Interviewer: The target is formyltetrahydrofolate synthetase from Eggerthella sp., possibly a single domain of it: MEAKDAKLVLTAALRKMNANTGRKTTLDKAIDSLSSYPAREAIARRDPSAKYSEGLAVAIEMAYNGEAKNKTFARYILDELKGRLSE

The starting design is a 71-residue minibinder: MSEKERKEFEKIAKRKKKRAKKFKKQGKDKPTFVLKLQVRIIERALNGKMTAEIAAEITRDFDKLLERLLQ

Predicted starting complex, target first:
């Protein structure tokens, strides 16, 4: 999975979530709210773009996790991804 | 994750990596993206960052989407 493609999905999902909920959060803050792991992985790999590919993977996991809470952004991300793949 | 599950996940990831390279050479971007995403999910499970059950569920669901893309 290319990090630029992951960033596009995450950005589009965020724009829709912000528009629908009235939130004004940024992409970096929204990814951090899902998990600290994407940012930590980007640092560990010395690759800032890893935040987006890991962020997408974490969001998908969270959307499928029946025990996870605060899944709003994760649901927007999964819906955006599936919509783009179905076009 | 059991050793049996680990070996099965490794086999699936290897196969999906090969398929992704094939579709990339054909310029089929959506199948390539799905396969690379599934590999990332499986690798997270192999590294203990996701349960095997959730990774398998995601992989199966995206296999259905992949099948539709290839029709």
């Amino acid at each position: 999975m290319e990090a630029k493609d992951a960033k596009l999905v995450l950005t589009a999902a965020l724009r829709k979530m912000n528009a629908n909920t009235g939130r004004k959060t940024t992409l970096d803050k929204a990814i951090d709210s899902l998990s600290s792991y994407p940012a930590r992985e980007a640092i560990a790999r010395r690759d800032p773009s890893a935040k987006y590919s890991e962020g997408l993977a974490v969001a998908i996991e969270m959307a499928y996790n029946g025990e996870a809470k605060n899944k709003t952004f994760a649901r927007y991300i999964l819906d955006e991804l599936k919509g783009r793949l179905s076009e | 994750m059991s050793e049996k599950e680990r070996k099965e996940f490794e086999k699936i990831a290897k196969r999906k990596k090969k398929r992704a390279k094939k579709f990339k050479k054909q310029g089929k971007d959506k199948p390539t993206f799905v396969l690379k995403l599934q590999v990332r999910i499986i690798e997270r499970a192999l590294n203990g960052k996701m349960t095997a059950e959730i990774a398998a569920e995601i992989t199966r669901d995206f296999d259905k989407l992949l099948e539709r893309l290839l029709q």

Where do they meet?

Designer: The binder's second and third helices, and the loop between them, cover a mostly helical site. The target offers nonpolar side chains such as Met1, Leu56, Ile60, Leu81 and Leu85, the rings of Tyr37 and Tyr64, and acidic Glu2, Glu54 and Glu61. All structures and outcomes here are predictions, with no experimental measurement behind them.

Interviewer: The first trial combines p.Leu37Trp, p.Ile54Ser and p.Glu57Met. Binder Leu37, in helix 2, touches target Met1 and Ile60; in helix 3, Ile54 meets target Asn65 and Glu57 meets target Tyr64. How is the favourability of binding affected?

Designer: It is predicted to fall sharply. The tryptophan adds target Leu56 and Ala57, the serine hydrogen-bonds to Asn65, and the methionine stays on Tyr64. The large ring may crowd the interface, though any of the edits could be responsible.

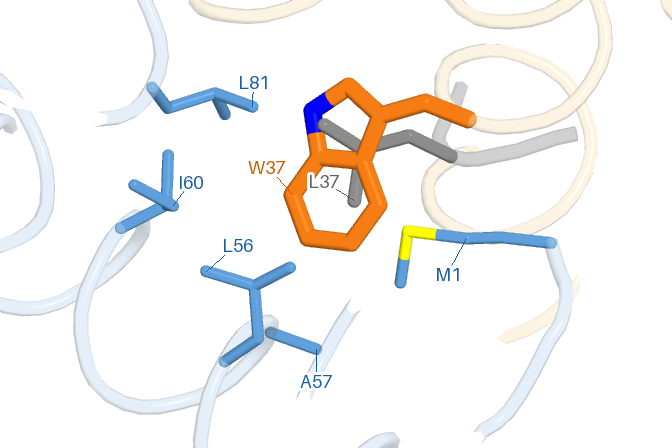
The p.Leu37Trp edit beside target Met1, Leu56, Ala57 and Ile60, with the old side chain gray, the new one orange and target residues blue. Each close-up shows one of several predicted models, with close polar atoms joined by dashes; only those that persist from model to model count as bonds in the text.

Interviewer: Binder Met50, in the loop, rests against target Glu61. Would p.Met50Val mature affinity?

Designer: Yes, predicted affinity improves, and this becomes the incumbent, the design that edits now build on. Valine keeps the Glu61 contact. Binder Phe33 gains target Leu56, and binder Ile41 gains target Ile60 and Glu61, while binder Leu37 leaves Ile60. A compact nonpolar side chain probably helps the neighbouring helix settle.

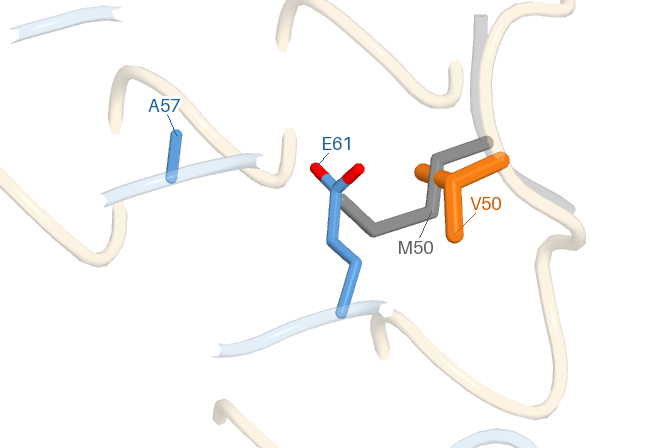
The p.Met50Val edit beside target Ala57 and Glu61.

Interviewer: Binder Phe33 touches target Met1, Asp5, Leu56 and Leu81, binder Lys36 touches Met1, and binder Asp61 hydrogen-bonds to target Tyr64. Is p.Phe33Tyr with p.Lys36Arg and p.Asp61Glu an upgrade?

Designer: No, a predicted downgrade. The new tyrosine trades target Leu56 for Leu85, the arginine finds no lasting partner, and the glutamate touches Tyr64 without the hydrogen bond. Losing that bond may contribute.

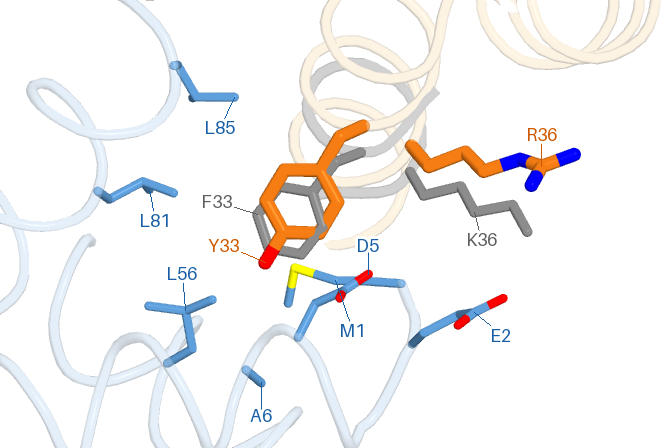
The p.Phe33Tyr and p.Lys36Arg edits near target Met1, Asp5, Leu56, Leu81 and Leu85.

Interviewer: Binder Val34 sits on target Leu85, binder Ile41 on target Ile60 and Glu61, and binder Leu65 grazes target Leu85 and Ser86. Would p.Val34Leu, p.Ile41Phe and p.Leu65Val tighten or loosen the grip?

Designer: Loosen it greatly, in the model. Positions 34 and 65 stay near Leu85 and the new ring adds target Ala57, but binder Phe33 loses target Asp5 and Leu56. Extra bulk may disturb the seating of helix 2.

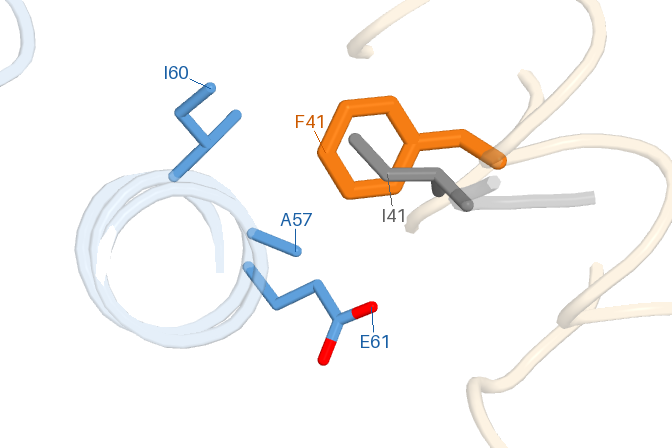
The p.Ile41Phe edit beside target Ala57, Ile60 and Glu61.

Interviewer: Binder Val50 contacts target Glu61. With p.Val50Thr, would the complex be more or less stable?

Designer: Much less stable, by prediction. Threonine still touches Glu61, but the binder shifts: its Ile41 loses Glu61 and its Ile54 loses target Asn65. Threonine has nearly valine's shape, with a hydroxyl replacing a methyl, so polarity is the likely problem.

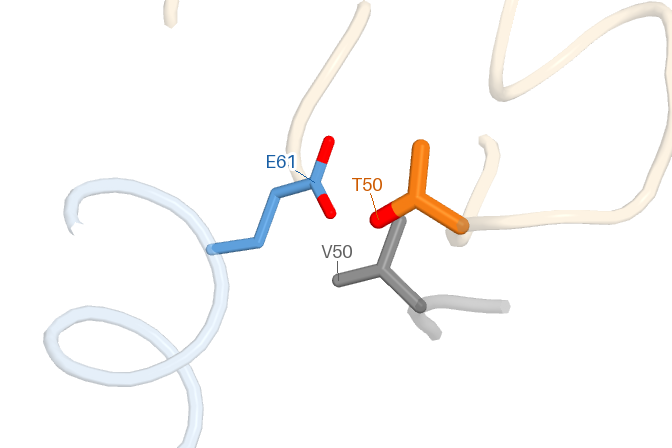
The p.Val50Thr edit beside target Glu61.

Interviewer: Binder Lys36, Val50 and Ile54 touch target Met1, Glu61 and Asn65, respectively. What do p.Lys36Trp, p.Val50Lys and p.Ile54Gln do to the favourability of binding?

Designer: Computed favourability drops steeply. Each position keeps its partner, and the glutamine hydrogen-bonds to the Glu61 backbone, but binder Ile41 loses target Ile60 and Glu61. Polar groups at 50 and 54 may be poor substitutes for nonpolar packing.

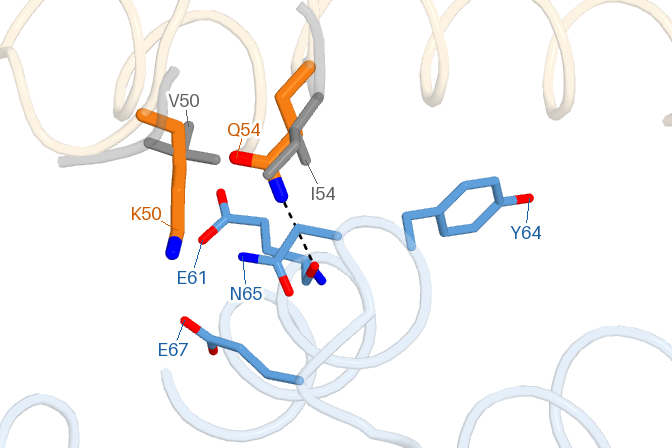
The p.Ile54Gln and p.Val50Lys edits near target Glu61, Tyr64 and Asn65.

Interviewer: Binder Lys30 hydrogen-bonds to the target backbone at Arg84 and Glu87 and, like binder Val34, touches target Leu85. Binder Arg40 meets target Met1, hydrogen-bonds to Tyr37 and pairs with Glu54, close to the target's positive Arg45. Would p.Lys30Gln, p.Val34Ile and p.Arg40Ile mature affinity?

Designer: No, they erode predicted affinity. The Leu85 contacts survive, but the glutamine loses the Glu87 bond and position 40 retains only Met1. The lost polar interactions may outweigh any relief from charge repulsion.

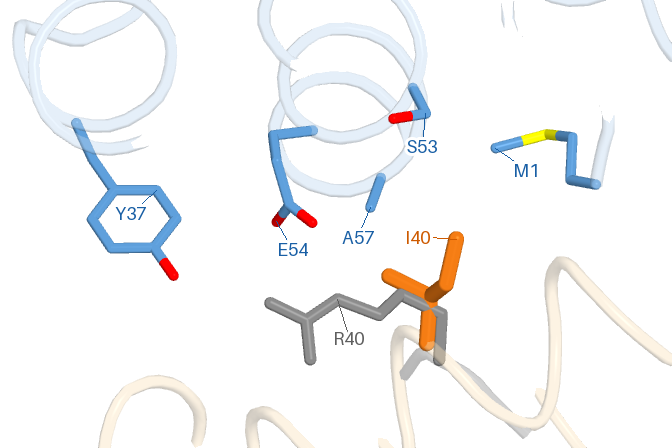
The p.Arg40Ile edit near target Met1, Tyr37 and Glu54.

Interviewer: Take p.Lys30Ile, p.Arg44Lys and p.Ile58Val. Binder Lys30 holds those backbone bonds, binder Arg44 lies against target Tyr37 and forms a salt bridge with Glu61, and binder Ile58 touches target Ile60, Glu61 and Tyr64. Is this an upgrade?

Designer: No, a large predicted downgrade. The new isoleucine only brushes target Leu85, the lysine pairs with target Glu54 instead, and the valine loses Glu61. The hold probably weakens at both ends of the site.

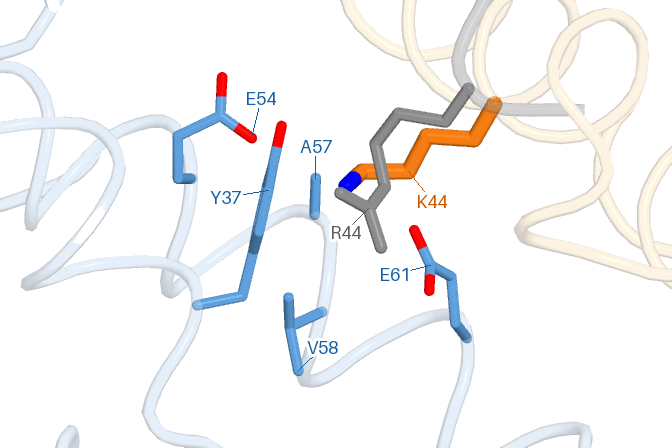
The p.Arg44Lys edit near target Tyr37, Glu54 and Glu61.

Interviewer: Binder Lys36 and Leu37 touch target Met1, and binder Val50 touches target Glu61. Would p.Lys36Trp, p.Leu37Trp and p.Val50His tighten or loosen the grip?

Designer: The modelled grip is far looser. Binder Trp36 has no consistent contact, Trp37 moves onto target Ala57 and Ile60, and the histidine stays on Glu61. Binder Ile41 loses Ile60 and Glu61, suggesting that the larger rings displace existing packing.

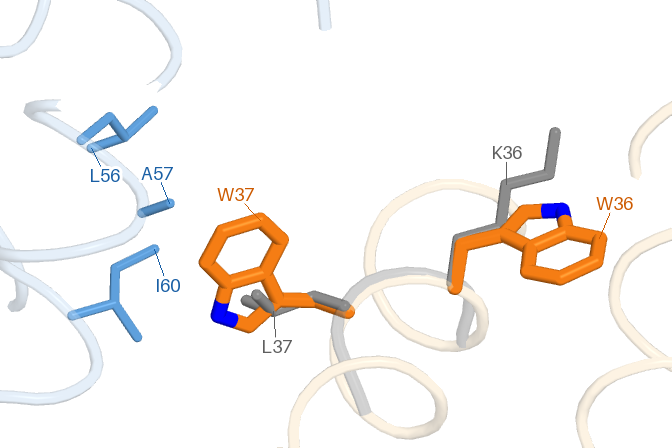
The p.Leu37Trp and p.Lys36Trp edits near target Leu56, Ala57 and Ile60, with the old binder overlaid on the new pose.

Interviewer: Binder Leu37 meets target Met1, binder Ile58 meets target Ile60, Glu61 and Tyr64, and binder Asp61 bonds to that tyrosine. Do p.Leu37Met, p.Ile58Leu and p.Asp61Glu improve binding, or are they a liability?

Designer: They are a severe predicted liability. The binder cannot be placed reliably, so there are no trustworthy contacts to explain why such conservative edits cost so much.

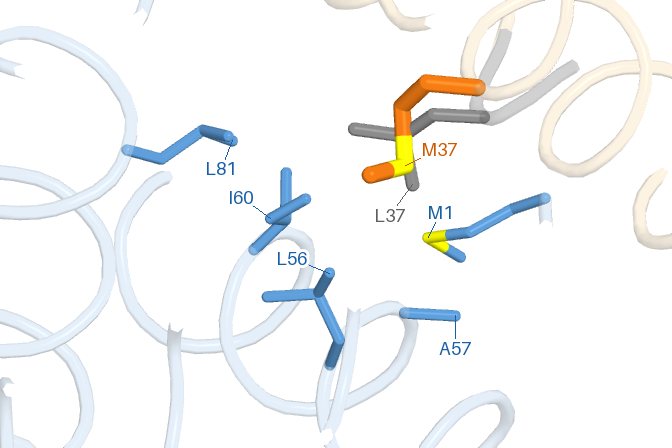
The p.Leu37Met edit near target Met1, Leu56, Ile60 and Leu81.

Interviewer: Binder Val50 touches target Glu61, binder Glu57 touches target Tyr64, and binder Ile58 touches these and target Ile60. With p.Val50Lys, p.Glu57Met and p.Ile58Tyr, is the complex more or less stable?

Designer: It is expected to be far less stable, and no dependable arrangement emerges. Charge at 50 or crowding at 58 is a plausible cause, but that is conjecture.

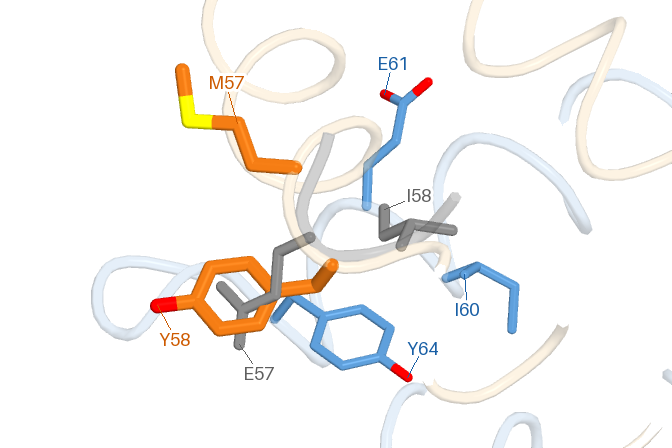
The p.Ile58Tyr and p.Glu57Met edits near target Ile60, Glu61 and Tyr64.

Interviewer: Binder Leu35 and Arg68 have no regular target partner, while Leu65 skims target Leu85 and Ser86. How do p.Leu35Thr, p.Leu65Ile and p.Arg68Asn affect the favourability of binding?

Designer: It is essentially unaffected in the prediction, so the incumbent stays. The isoleucine rests on target Lys82 and Leu85, and the other new residues remain unengaged. These positions seem peripheral.

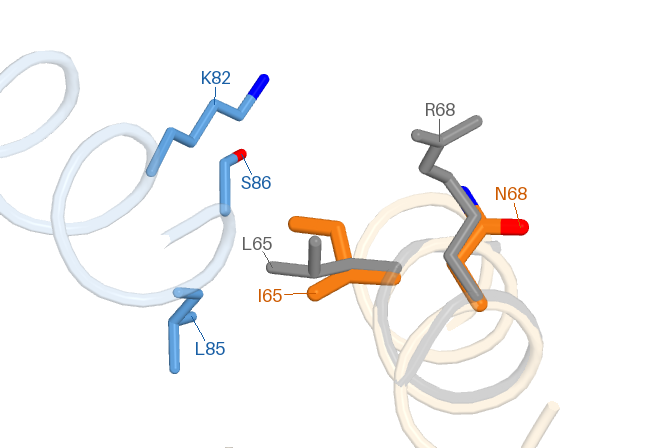
The p.Leu65Ile and p.Arg68Asn edits near target Lys82, Leu85 and Ser86.

Interviewer: Binder Arg19, in helix 1, makes no persistent target contact. Binder Leu37 touches target Met1, and the loop's Lys49 grazes target Tyr37. Would p.Arg19Leu, p.Leu37Ile and p.Lys49His mature affinity?

Designer: Yes, predicted affinity rises, and all three join Val50 in the new incumbent. The isoleucine reaches target Met1, Leu56 and Leu81, the histidine settles against Tyr37, and binder Lys36 gains a salt bridge with target Glu2. Better packing at 37 and 49 may explain it, though no edit can be credited separately.

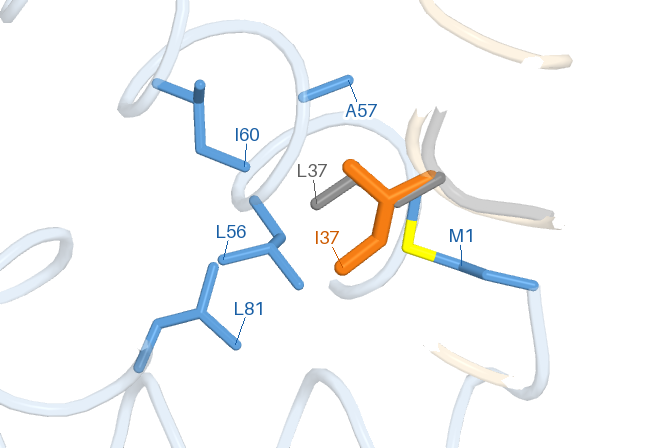
The p.Leu37Ile edit beside target Met1, Leu56 and Leu81.

Interviewer: Binder Lys36 now pairs with target Glu2 and touches Met1. Is p.Lys36Glu an upgrade?

Designer: More of a predicted sidegrade, and it is not kept. Glutamate retains Met1 and loses the salt bridge. That bridge apparently adds little, as is common for charge pairs exposed to water.

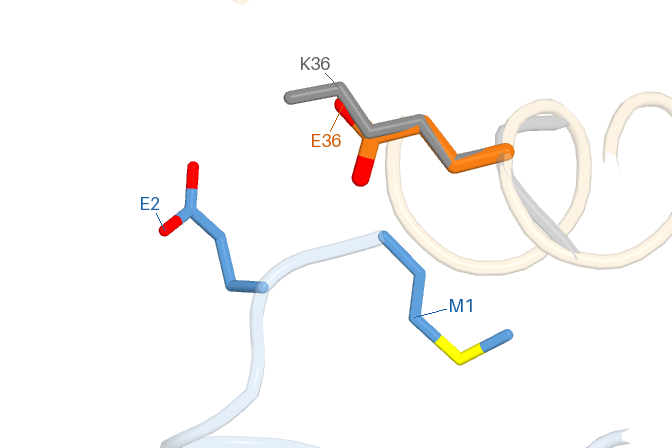
The p.Lys36Glu edit beside target Met1 and Glu2.

Interviewer: Binder Ile41 rests on target Ile60 and Glu61, binder Arg44 touches target Tyr37 and pairs with Glu54 and Glu61, and binder Glu57 meets target Tyr64. Would p.Ile41Trp, p.Arg44His and p.Glu57Gly tighten or loosen the grip?

Designer: Loosen it substantially, as modelled. The tryptophan trades Ile60 for target Ala57, the histidine disengages, and the glycine scarcely reaches Tyr64. Bulk at 41 may push helix 2 out of place, and glycine may destabilise helix 3.

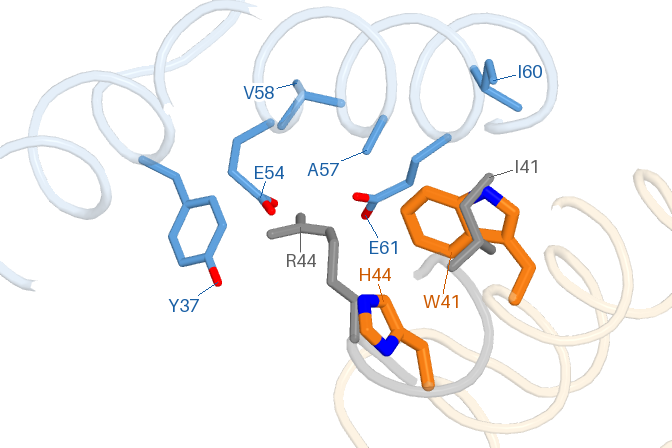
The p.Ile41Trp and p.Arg44His edits near target Tyr37, Glu54, Ala57, Ile60 and Glu61.

Interviewer: Binder Phe33 contacts target Met1, Asp5, Val9, Leu56 and Leu81. Binder Arg40 touches Met1 and pairs with target Glu54, while the loop's Thr51 has no steady partner. Do p.Phe33Gln, p.Arg40Lys and p.Thr51Ser improve binding, or are they a liability?

Designer: Neither; they are computed to be about neutral, and the incumbent stands. The glutamine touches only target Leu85, the lysine keeps Glu54 and meets target Ala57, and the serine stays unengaged. A new salt bridge from binder Asp61 to target Lys82 may offset the lost ring, but the contacts do not fully explain this tolerance.

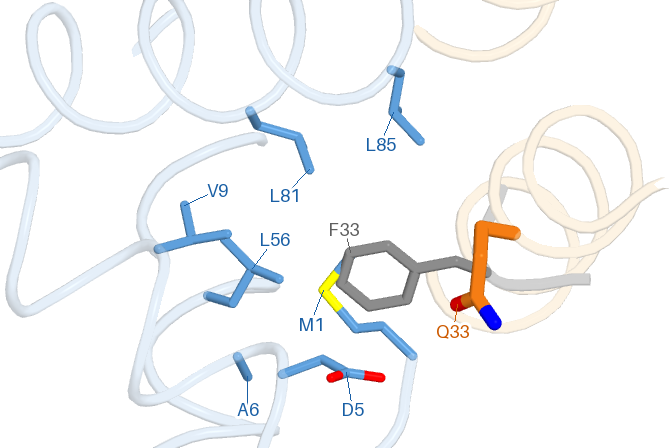
The p.Phe33Gln edit near target Met1, Asp5, Val9, Leu56, Leu81 and Leu85.

Interviewer: Binder Val34 touches target Leu85, binder Ile41 touches target Ile60 and Glu61, and binder Val50 shares Glu61. With p.Val34Trp, p.Ile41Val and p.Val50Ser, is the complex more or less stable?

Designer: Far less stable, by prediction. The tryptophan spreads over target Leu81, Arg84 and Leu85, the new valine reaches only target Ala57, and the serine stays on Glu61. A hydroxyl at 50 is a reasonable suspect, given the threonine result, though the other edits may contribute.

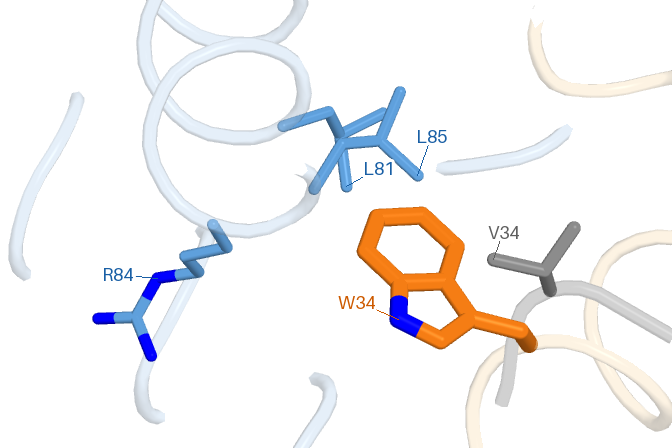
The p.Val34Trp edit beside target Leu81, Arg84 and Leu85.

Interviewer: Binder Ile54 lies against target Asn65. How does p.Ile54Ser alone affect the favourability of binding?

Designer: It goes down in the model. Serine hydrogen-bonds to Asn65, while binder Ile41 slips from target Ile60 to Ala57. The new bond, which must compete with water, probably cannot repay the lost packing.

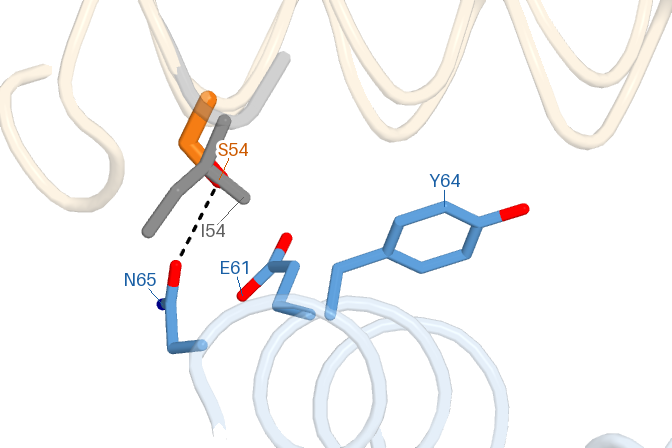
The p.Ile54Ser edit near target Glu61, Tyr64 and Asn65.

Interviewer: Binder Arg44 touches target Tyr37 and forms salt bridges with Glu54 and Glu61. Would p.Arg44His alone mature affinity?

Designer: No, predicted affinity stays about flat, and the edit is not kept. Histidine retains Tyr37 and hydrogen-bonds to the same glutamates, while binder Arg40 gains a salt bridge with target Glu41. These interactions seem to compensate, which suggests the earlier loss involving this histidine depends on the accompanying edits.

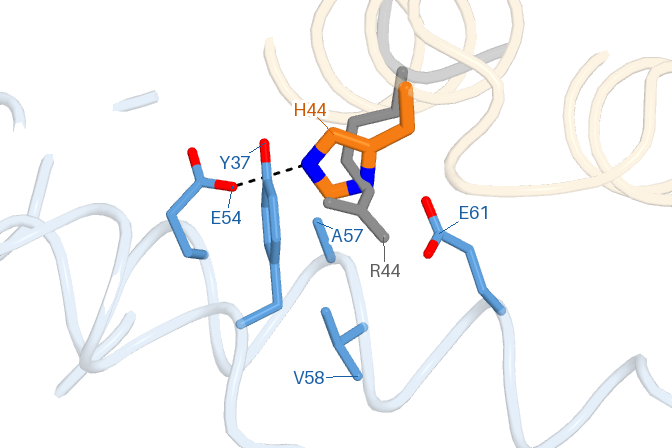
The p.Arg44His edit near target Tyr37, Glu54 and Glu61.

Interviewer: Which design is best overall?

Designer: The one carrying p.Arg19Leu, p.Leu37Ile, p.Lys49His and p.Met50Val. Its interface is confidently modelled and predicted to be far better than the starting one.

Its sequence is: MSEKERKEFEKIAKRKKKLAKKFKKQGKDKPTFVLKIQVRIIERALNGHVTAEIAAEITRDFDKLLERLLQ

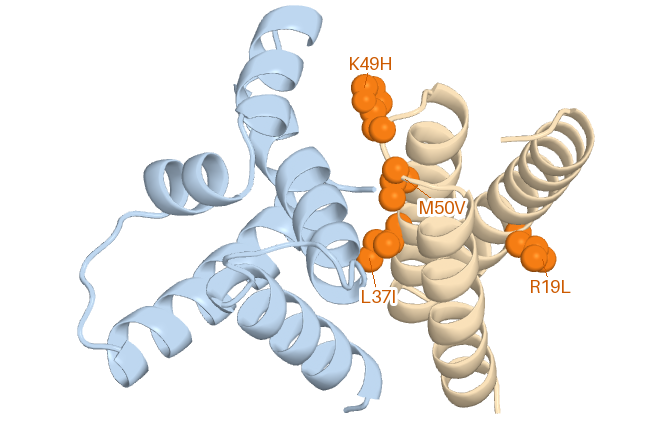
The whole final complex, with the target pale blue, the binder pale orange and side chains that differ from the start as orange spheres.

Interviewer: What does this target want from a binder?

Designer: The predictions favour modestly sized nonpolar side chains. The clearest evidence is for binder Val50 against target Glu61 and binder Ile54 against target Asn65. Grouped edits also support binder Ile37 among target Met1, Leu56 and Leu81, binder Ile41 and Ile58 around target Ile60, and binder His49 against target Tyr37.

Around that core, they appear to favour polar anchors: binder Lys30 on the target's C-terminal backbone, a positive residue at 40 facing target Glu54, arginine or histidine at 44 facing target Glu54 and Glu61, and binder Asp61 on target Tyr64. Binder positions 33, 36 and 65 look more forgiving.

They disfavour polar replacements at 50 and 54, even when a hydrogen bond is gained. Large rings at 34, 37, 41 or 58 also look best avoided, although these appear only alongside other edits.